# Recognizing a strand and a helix: a nanobody against methylenetetrahydrofolate reductase

This site on bacterial methylenetetrahydrofolate reductase posed two chemical problems at once. A strand offered backbone groups for hydrogen bonding, while a nearby helix mixed charged side chains with small hydrophobic ones, and a single nanobody had to accommodate both. The structures and binding effects described here were computed, not measured, and are best read as plausible estimates.

Target sequence: AAGMSYFITQPVYSKEKIKEVYEATKHLDIPLFIGIMPIASYNNSLFLHNEVPGIKMSEDVLNQFKAVKDDKEKTKELSLRLSKELIDTVHEYFNGLYLITPFQRIDYSLELAAYSKAITQNKEAIS

Starting nanobody: DVQLVESGGGLVQPGGSLRLSCAASESSFSKNNMAWYRQGPGEQRELVAVILSSGIPMYADSVKGRFTISRDNAKNMVYLLMSNLRPEDTAVYYCNRLQGEPWGQGTQVTVSS

This is the structural model for those sequences.
Amino acid sequence: AAGMSYFITQPVYSKEKIKEVYEATKHLDIPLFIGIMPIASYNNSLFLHNEVPGIKMSEDVLNQFKAVKDDKEKTKELSLRLSKELIDTVHEYFNGLYLITPFQRIDYSLELAAYSKAITQNKEAIS
Amino acid sequence: DVQLVESGGGLVQPGGSLRLSCAASESSFSKNNMAWYRQGPGEQRELVAVILSSGIPMYADSVKGRFTISRDNAKNMVYLLMSNLRPEDTAVYYCNRLQGEPWGQGTQVTVSS
Repeated sequence: AAGMSYFITQPVYSKEKIKEVYEATKHLDIPLFIGIMPIASYNNSLFLHNEVPGIKMSEDVLNQFKAVKDDKEKTKELSLRLSKELIDTVHEYFNGLYLITPFQRIDYSLELAAYSKAITQNKEAIS
Repeated sequence: DVQLVESGGGLVQPGGSLRLSCAASESSFSKNNMAWYRQGPGEQRELVAVILSSGIPMYADSVKGRFTISRDNAKNMVYLLMSNLRPEDTAVYYCNRLQGEPWGQGTQVTVSS
């Protein structure tokens, strides 16, 4: 059986970081998947920002999650909206996406997978 | 000229850990994307992990979750922390700029019971 190496990035949380990965890797002949993990809560956003090397959140993102921290429905809406914006940017530059389920919240990952598939199907239909 | 000195390899049992180090002499080290490569017996050199100048890491699927790449720009150092090592991780490990030349001597990692 053939063993193929695929590369996966640490999750990215800004359009600027997605572009940076593209510029650094666009000439490589490797299958590259961009990591996207929806932020599950305000506390999760603080942990990612403060404790995970290589991940920083903008003040705007942190403040948006802070504003909805006590409302689980609005938190999910915000998380999915921000993740979809990142997925849009990923599809501008890359063919590979790696969705990471936060804290067993498979519902987030299923919604984002459907969103990403719809983008790919629309690109094929417009050709 | 760029000089690369890899170290930290050795003989380790499966499940063990090693920390590889790479000293680089390039004066603009902090602006370079750096990588670890490995070459197993009878195999071609393959990319294992990348760390961008900004600190963003990327990993081959086979090592994700077990290996951690990091850098210290003040010391011109790149590291590879290898955990839960497996016999298939046996190789000579090299660091370099992403798609860079020349190559250092590498450091041998042997995972054997």

Residues are numbered sequentially along each chain, without an antibody numbering scheme. In the starting model, the binder's CDR2 and adjoining framework ran along the target from Tyr6 to Gln10, CDR2 also met the helix from Lys17 to Thr25, and CDR3 reached target Leu28. Each design was made from, and compared with, the incumbent, the best design so far.

## L52A and S54Y

In CDR2, Leu52 rested against Glu20, Val21 and Ala24 of the target helix, and Ser54 hydrogen-bonded to Glu20. Substituting alanine and tyrosine gave a large predicted loss. No reliable binding arrangement emerged. Reduced hydrophobic cover or a disrupted hydrogen bond could have been responsible.

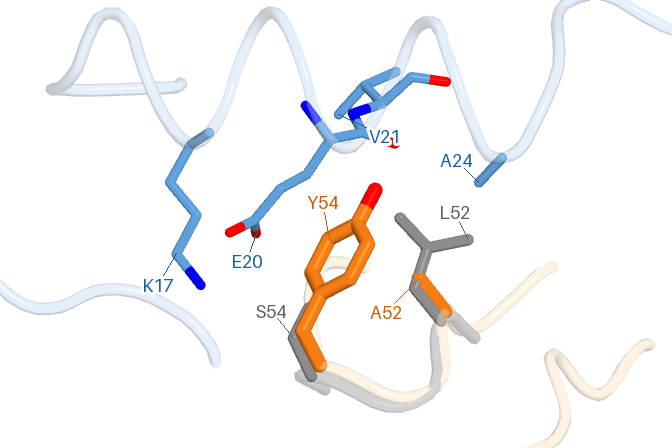
L52A and S54Y near target Lys17, Glu20, Val21 and Ala24, with old side chains gray, new ones orange and target residues blue. Each close-up shows one of several predicted models, with close polar atoms joined by dashes; the description keeps to bonds found in a majority of the models.

## S54N and M58L

Ser54, the partner of target Glu20, became asparagine, while CDR2's Met58, which contacted target Thr9, Thr25 and Leu32, became leucine. The modelled interaction got much weaker, and the binder could not be placed with confidence. Both designs lacking Ser54 had now fared poorly, but each carried a second substitution that might have been the cause.

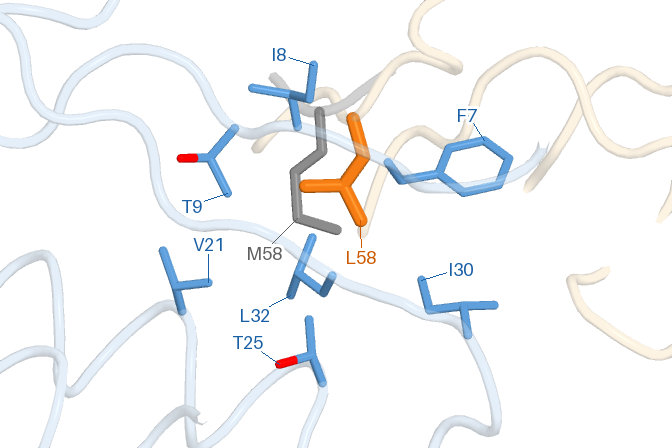
M58L among target Phe7, Thr9, Thr25 and Leu32.

## M58I

Met58, which bridged the target's Thr9, Thr25 and Leu32, was next changed alone, to isoleucine. This design was expected to be a far stronger binder and became the incumbent. Ile58 gave up Thr25 and Leu32 and lay against Phe7 and Thr9 of the target strand. Isoleucine branches at its β-carbon and favors an extended backbone, so it may have steadied the pairing of the two strands while covering the phenyl ring.

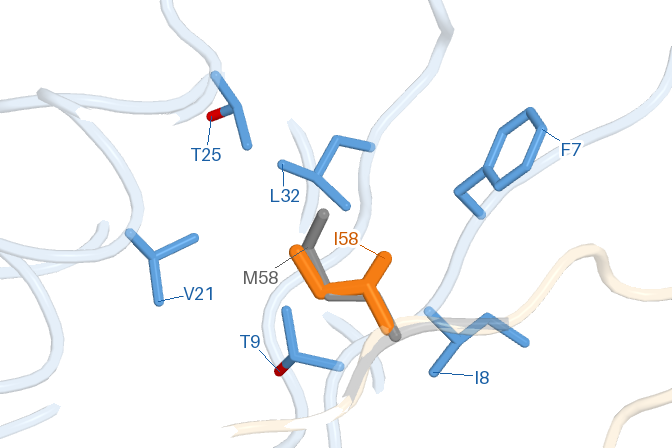
M58I with target Phe7, Thr9, Thr25 and Leu32.

## N33S

Asn33 in CDR1 only grazed target Ala24. Its replacement by serine produced a large predicted loss, leaving no dependable model of the complex. So slight a contact did not explain the result, though the asparagine may have supported the binder's own loops.

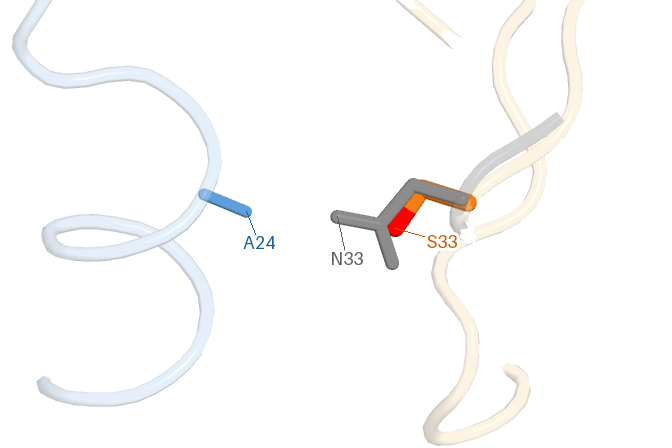
N33S beside target Ala24, with the variant laid onto the earlier design's pose.

## I56E and Y59M

Two CDR2 residues changed: Ile56, which leaned on target Lys17 and Val21, and Tyr59, whose backbone bonded to that of target Ile8. With glutamate and methionine in their places, the design was expected to bind much more weakly.

The binder shifted, and its Asp61 lost a hydrogen bond to the backbone of target Tyr6. Met59 kept the bond to Ile8, but Glu56 merely brushed target Gln10, Val12, Lys17 and Gly54. A charge in a partly hydrophobic niche was the likelier culprit, since a carboxylate is costly to strip of water.

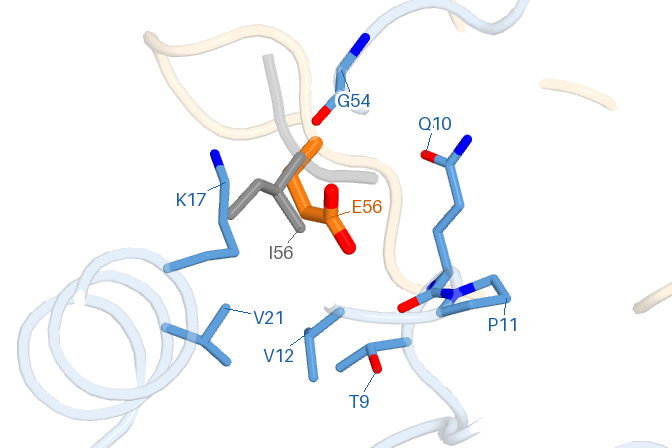
I56E near target Gln10, Val12, Lys17, Val21 and Gly54.

## L52R

Arginine replaced Leu52, which covered target Glu20, Val21 and Ala24. The predicted loss was large, and no convincing docked structure remained. Although Glu20 offered an opposite charge, the Val21 and Ala24 patch probably needed a compact hydrophobic cover, which neither arginine nor the earlier alanine would supply as leucine did.

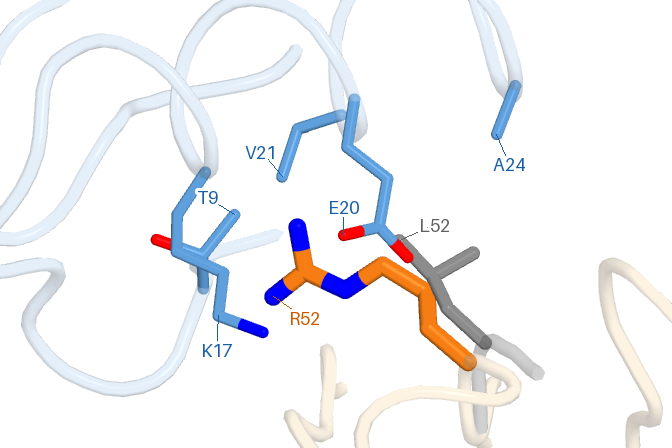
L52R near target Glu20, Val21 and Ala24, with the variant laid onto the earlier design's pose.

## G55L and Y59M

Gly55 in CDR2, in faint contact with target Gly54, became leucine, and Tyr59, backbone-bonded to target Ile8, became methionine. The modelled interaction got stronger, and both substitutions passed into the new incumbent. Leu55 reached Pro53 in a target loop, while Met59 preserved the backbone bond. Neither could be credited alone, but methionine's acceptability here strengthened the earlier suspicion of Glu56.

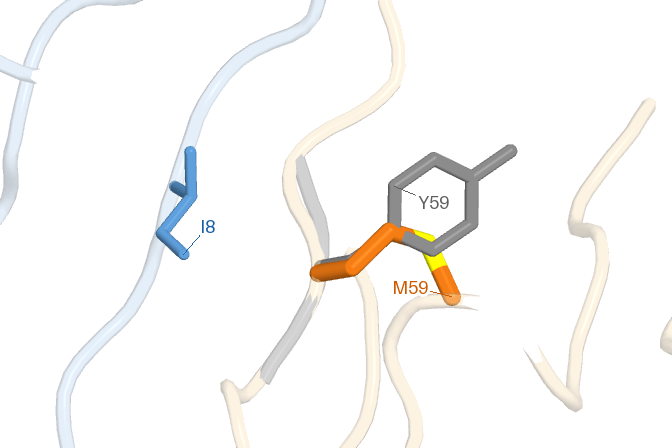
Y59M next to target Ile8.

## P57W

Pro57 in CDR2 touched target Gln10 and shared a backbone hydrogen bond with it. Tryptophan here brought a predicted gain and was carried forward.

Trp57 spread across target Ile8, Thr9 and Gln10, kept the original bond and added another from its backbone to Gln10. Binder Lys64 gained contact with target Tyr98, and binder Asp61 exchanged a bond to the backbone of target Tyr6 for one to its side chain. The broad indole ring probably helped, as may the backbone NH that proline lacks.

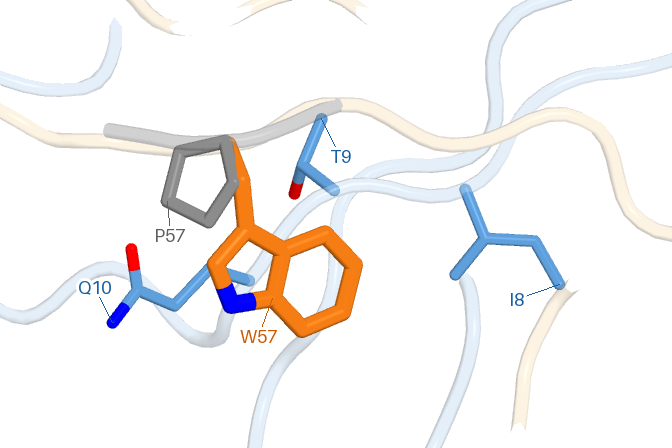
P57W alongside target Ile8, Thr9 and Gln10.

## L55F

Leu55, which lay against target Pro53, was changed to phenylalanine. Predicted binding was essentially unchanged, and the incumbent stood. The ring met the same proline, so the extra bulk apparently found nothing more to cover.

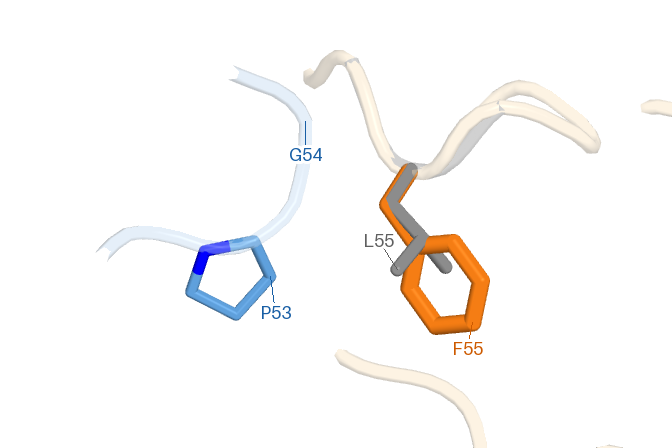
L55F by target Pro53 and Gly54.

## L55P

Proline was then tried in place of Leu55, the neighbor of target Pro53. The modelled interaction held steady. Pro55 touched both Pro53 and Gly54 of the target, suggesting that the binder's loop could accept a constrained backbone without profiting from it.

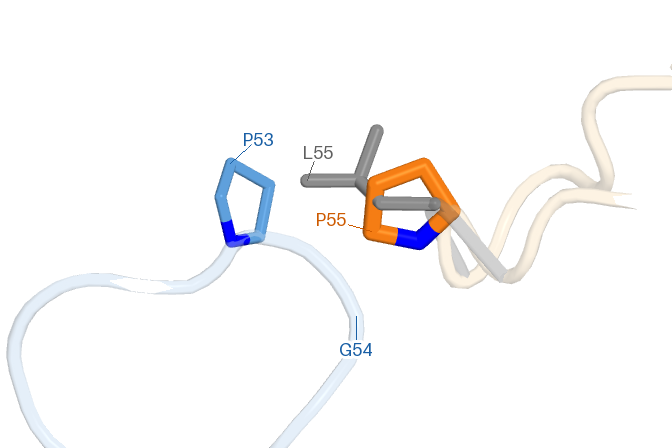
L55P with target Pro53 and Gly54.

## L55N

Asparagine put a polar amide where Leu55 had met target Pro53. There was neither a predicted gain nor a loss. Asn55 retained the contact, which implied that hydrophobicity mattered little at this position.

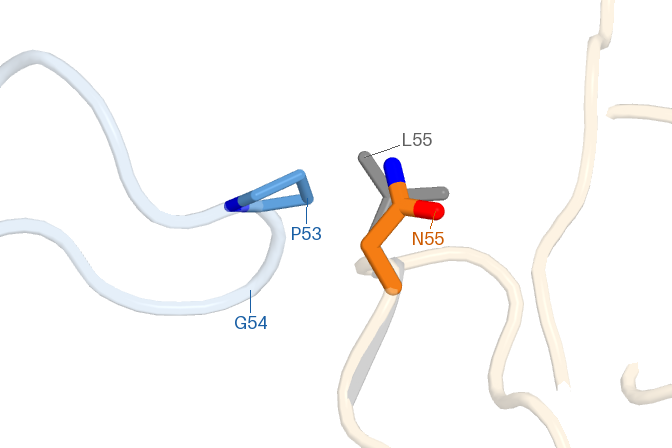
L55N near target Pro53 and Gly54.

## I56L

Ile56, seated on target Lys17 and Val21, became its isomer leucine. The design was expected to bind about as well as the incumbent, which was retained. Leu56 contacted target Gln10 and Lys17, and binder Ser54 gained a hydrogen bond to Lys17, but binder Leu52 came away from Val21 and Ala24. These changes may have offset one another.

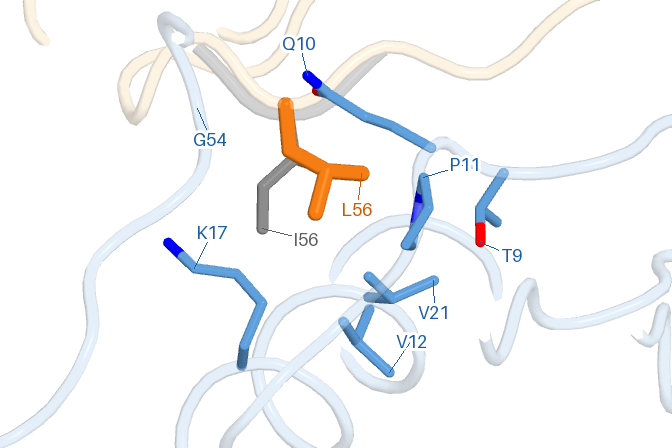
I56L among target Gln10, Lys17 and Val21.

## I56F

Phenylalanine next replaced Ile56 over target Lys17 and Val21. Modelled binding stayed level. Phe56 reached widely, from target Thr9 through Val12 and on to Lys17, Val21 and Gly54. Again binder Ser54 bonded to Lys17 while Leu52 lost Val21 and Ala24, so the ring seemed to redistribute the packing without improving it.

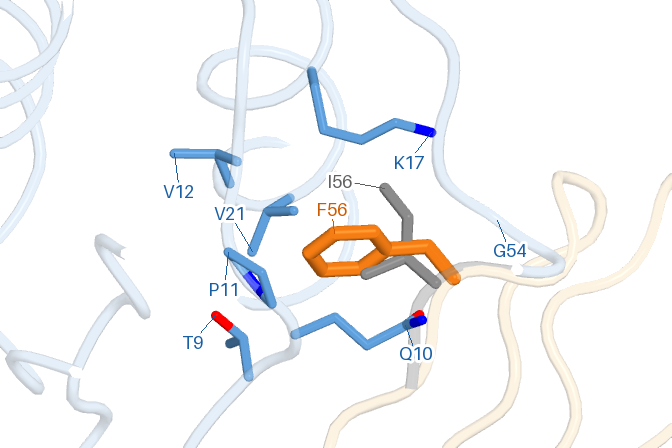
I56F with target Thr9 to Val12, Lys17, Val21 and Gly54.

## L55D and Q99V

Leu55, beside target Pro53, became aspartate, and CDR3's Gln99, against target Leu28, became valine. The predicted interaction was much as before, and neither substitution was kept. Asp55 still met Pro53, whereas Val99 made no consistent contact. The backbone of binder Leu98 gained a hydrogen bond to target His27, and binder Lys64 lost target Tyr98. Both substituted positions appeared peripheral, although opposing effects could not be excluded.

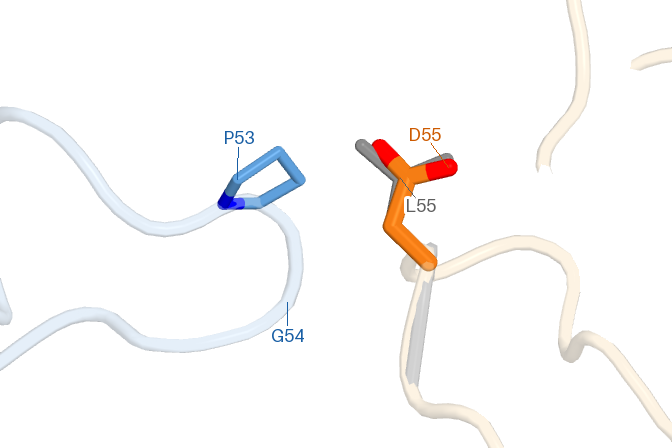
L55D beside target Pro53 and Gly54.

## L98V

Leu98 in CDR3, which also touched target Leu28, was shortened to valine. Expected binding showed no real change. Val98 still reached Leu28, so a smaller hydrophobic group seemed sufficient.

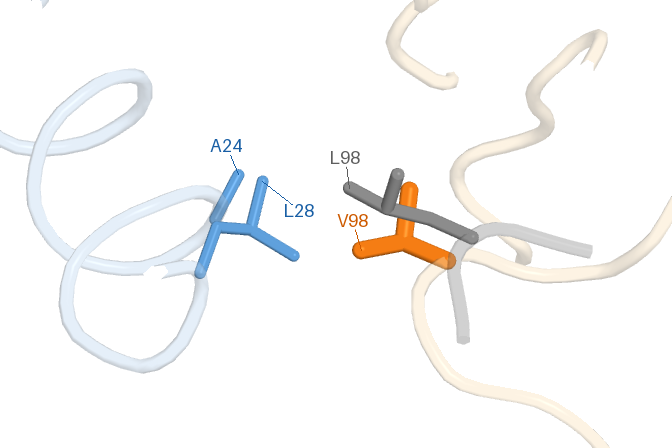
L98V near target Ala24 and Leu28.

## L55G and M59Y

Leu55, against target Pro53, and Met59, backbone-bonded to target Ile8, reverted to glycine and tyrosine. The result was predicted to bind much like the incumbent, which stayed in place. Gly55 skimmed target Gln10, Pro53 and Gly54, Tyr59 kept the backbone bond, and binder Lys64 lost target Tyr98. The pair's earlier advantage was thus no longer evident with Trp57 present, for reasons the contacts did not reveal.

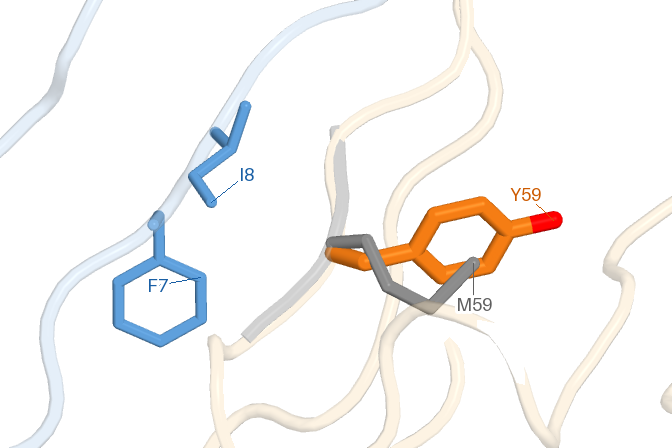
M59Y alongside target Phe7 and Ile8.

## L55H

Histidine took the place of Leu55 at target Pro53. The modelled interaction was neither stronger nor weaker. His55 made the same contact, consistent with an exposed position largely indifferent to side-chain chemistry.

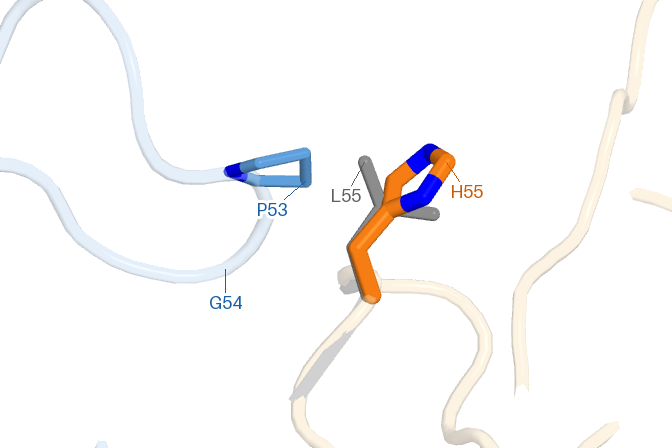
L55H by target Pro53 and Gly54.

## M59L

Met59, paired through its backbone with target Ile8, became leucine. Predicted binding remained comparable, and the incumbent was kept. Leu59 formed the same bond as methionine and tyrosine had, suggesting that the main chain did the work here.

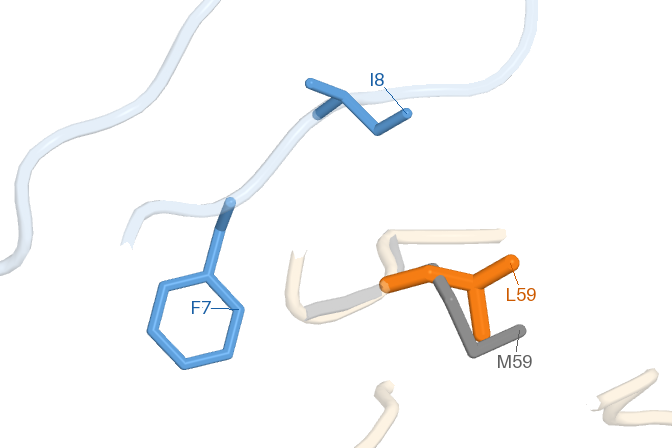
M59L next to target Phe7 and Ile8.

## What the target asked of a binder

The best design carried G55L, P57W, M58I and Y59M, and was expected to be a far stronger binder than the starting nanobody, with a confidently modelled interface.

Final nanobody: DVQLVESGGGLVQPGGSLRLSCAASESSFSKNNMAWYRQGPGEQRELVAVILSSLIWIMADSVKGRFTISRDNAKNMVYLLMSNLRPEDTAVYYCNRLQGEPWGQGTQVTVSS

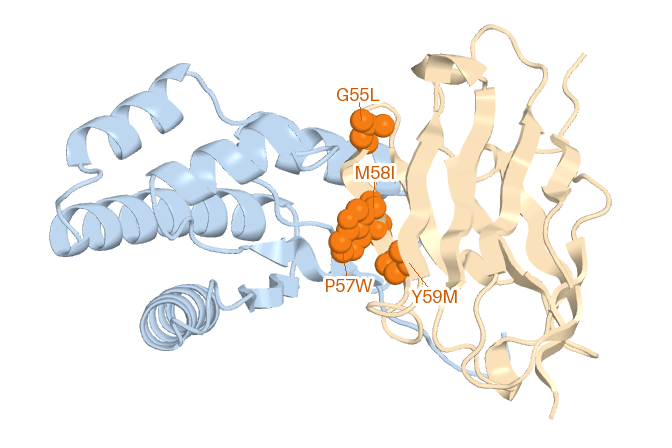
The final complex, with the target pale blue, the binder pale orange and the side chains that differ from the start as orange spheres.

The predictions favored a binder that paired with the target strand, with backbone bonds from positions 57, 59 and 61 to target Gln10, Ile8 and Tyr6. Side chains along that stretch gave the clearest predicted gains: a β-branched isoleucine at 58, joining the binder's Leu47 and Ala60 on target Phe7, and a broad tryptophan at 57.

Against the helix, the models favored leucine at binder position 52 and a hydrophobic residue at 56, whether isoleucine, leucine or phenylalanine. Asn33 was worth keeping, as was Ser54 with its bond to target Glu20, though that serine was never changed alone. Position 55 accepted widely varied chemistry, and 59, 98 and 99 tolerated the alternatives tried. The predictions argued against arginine at 52, serine at 33 and probably glutamate at 56, and gave no reason to add bulk merely to touch more of the target.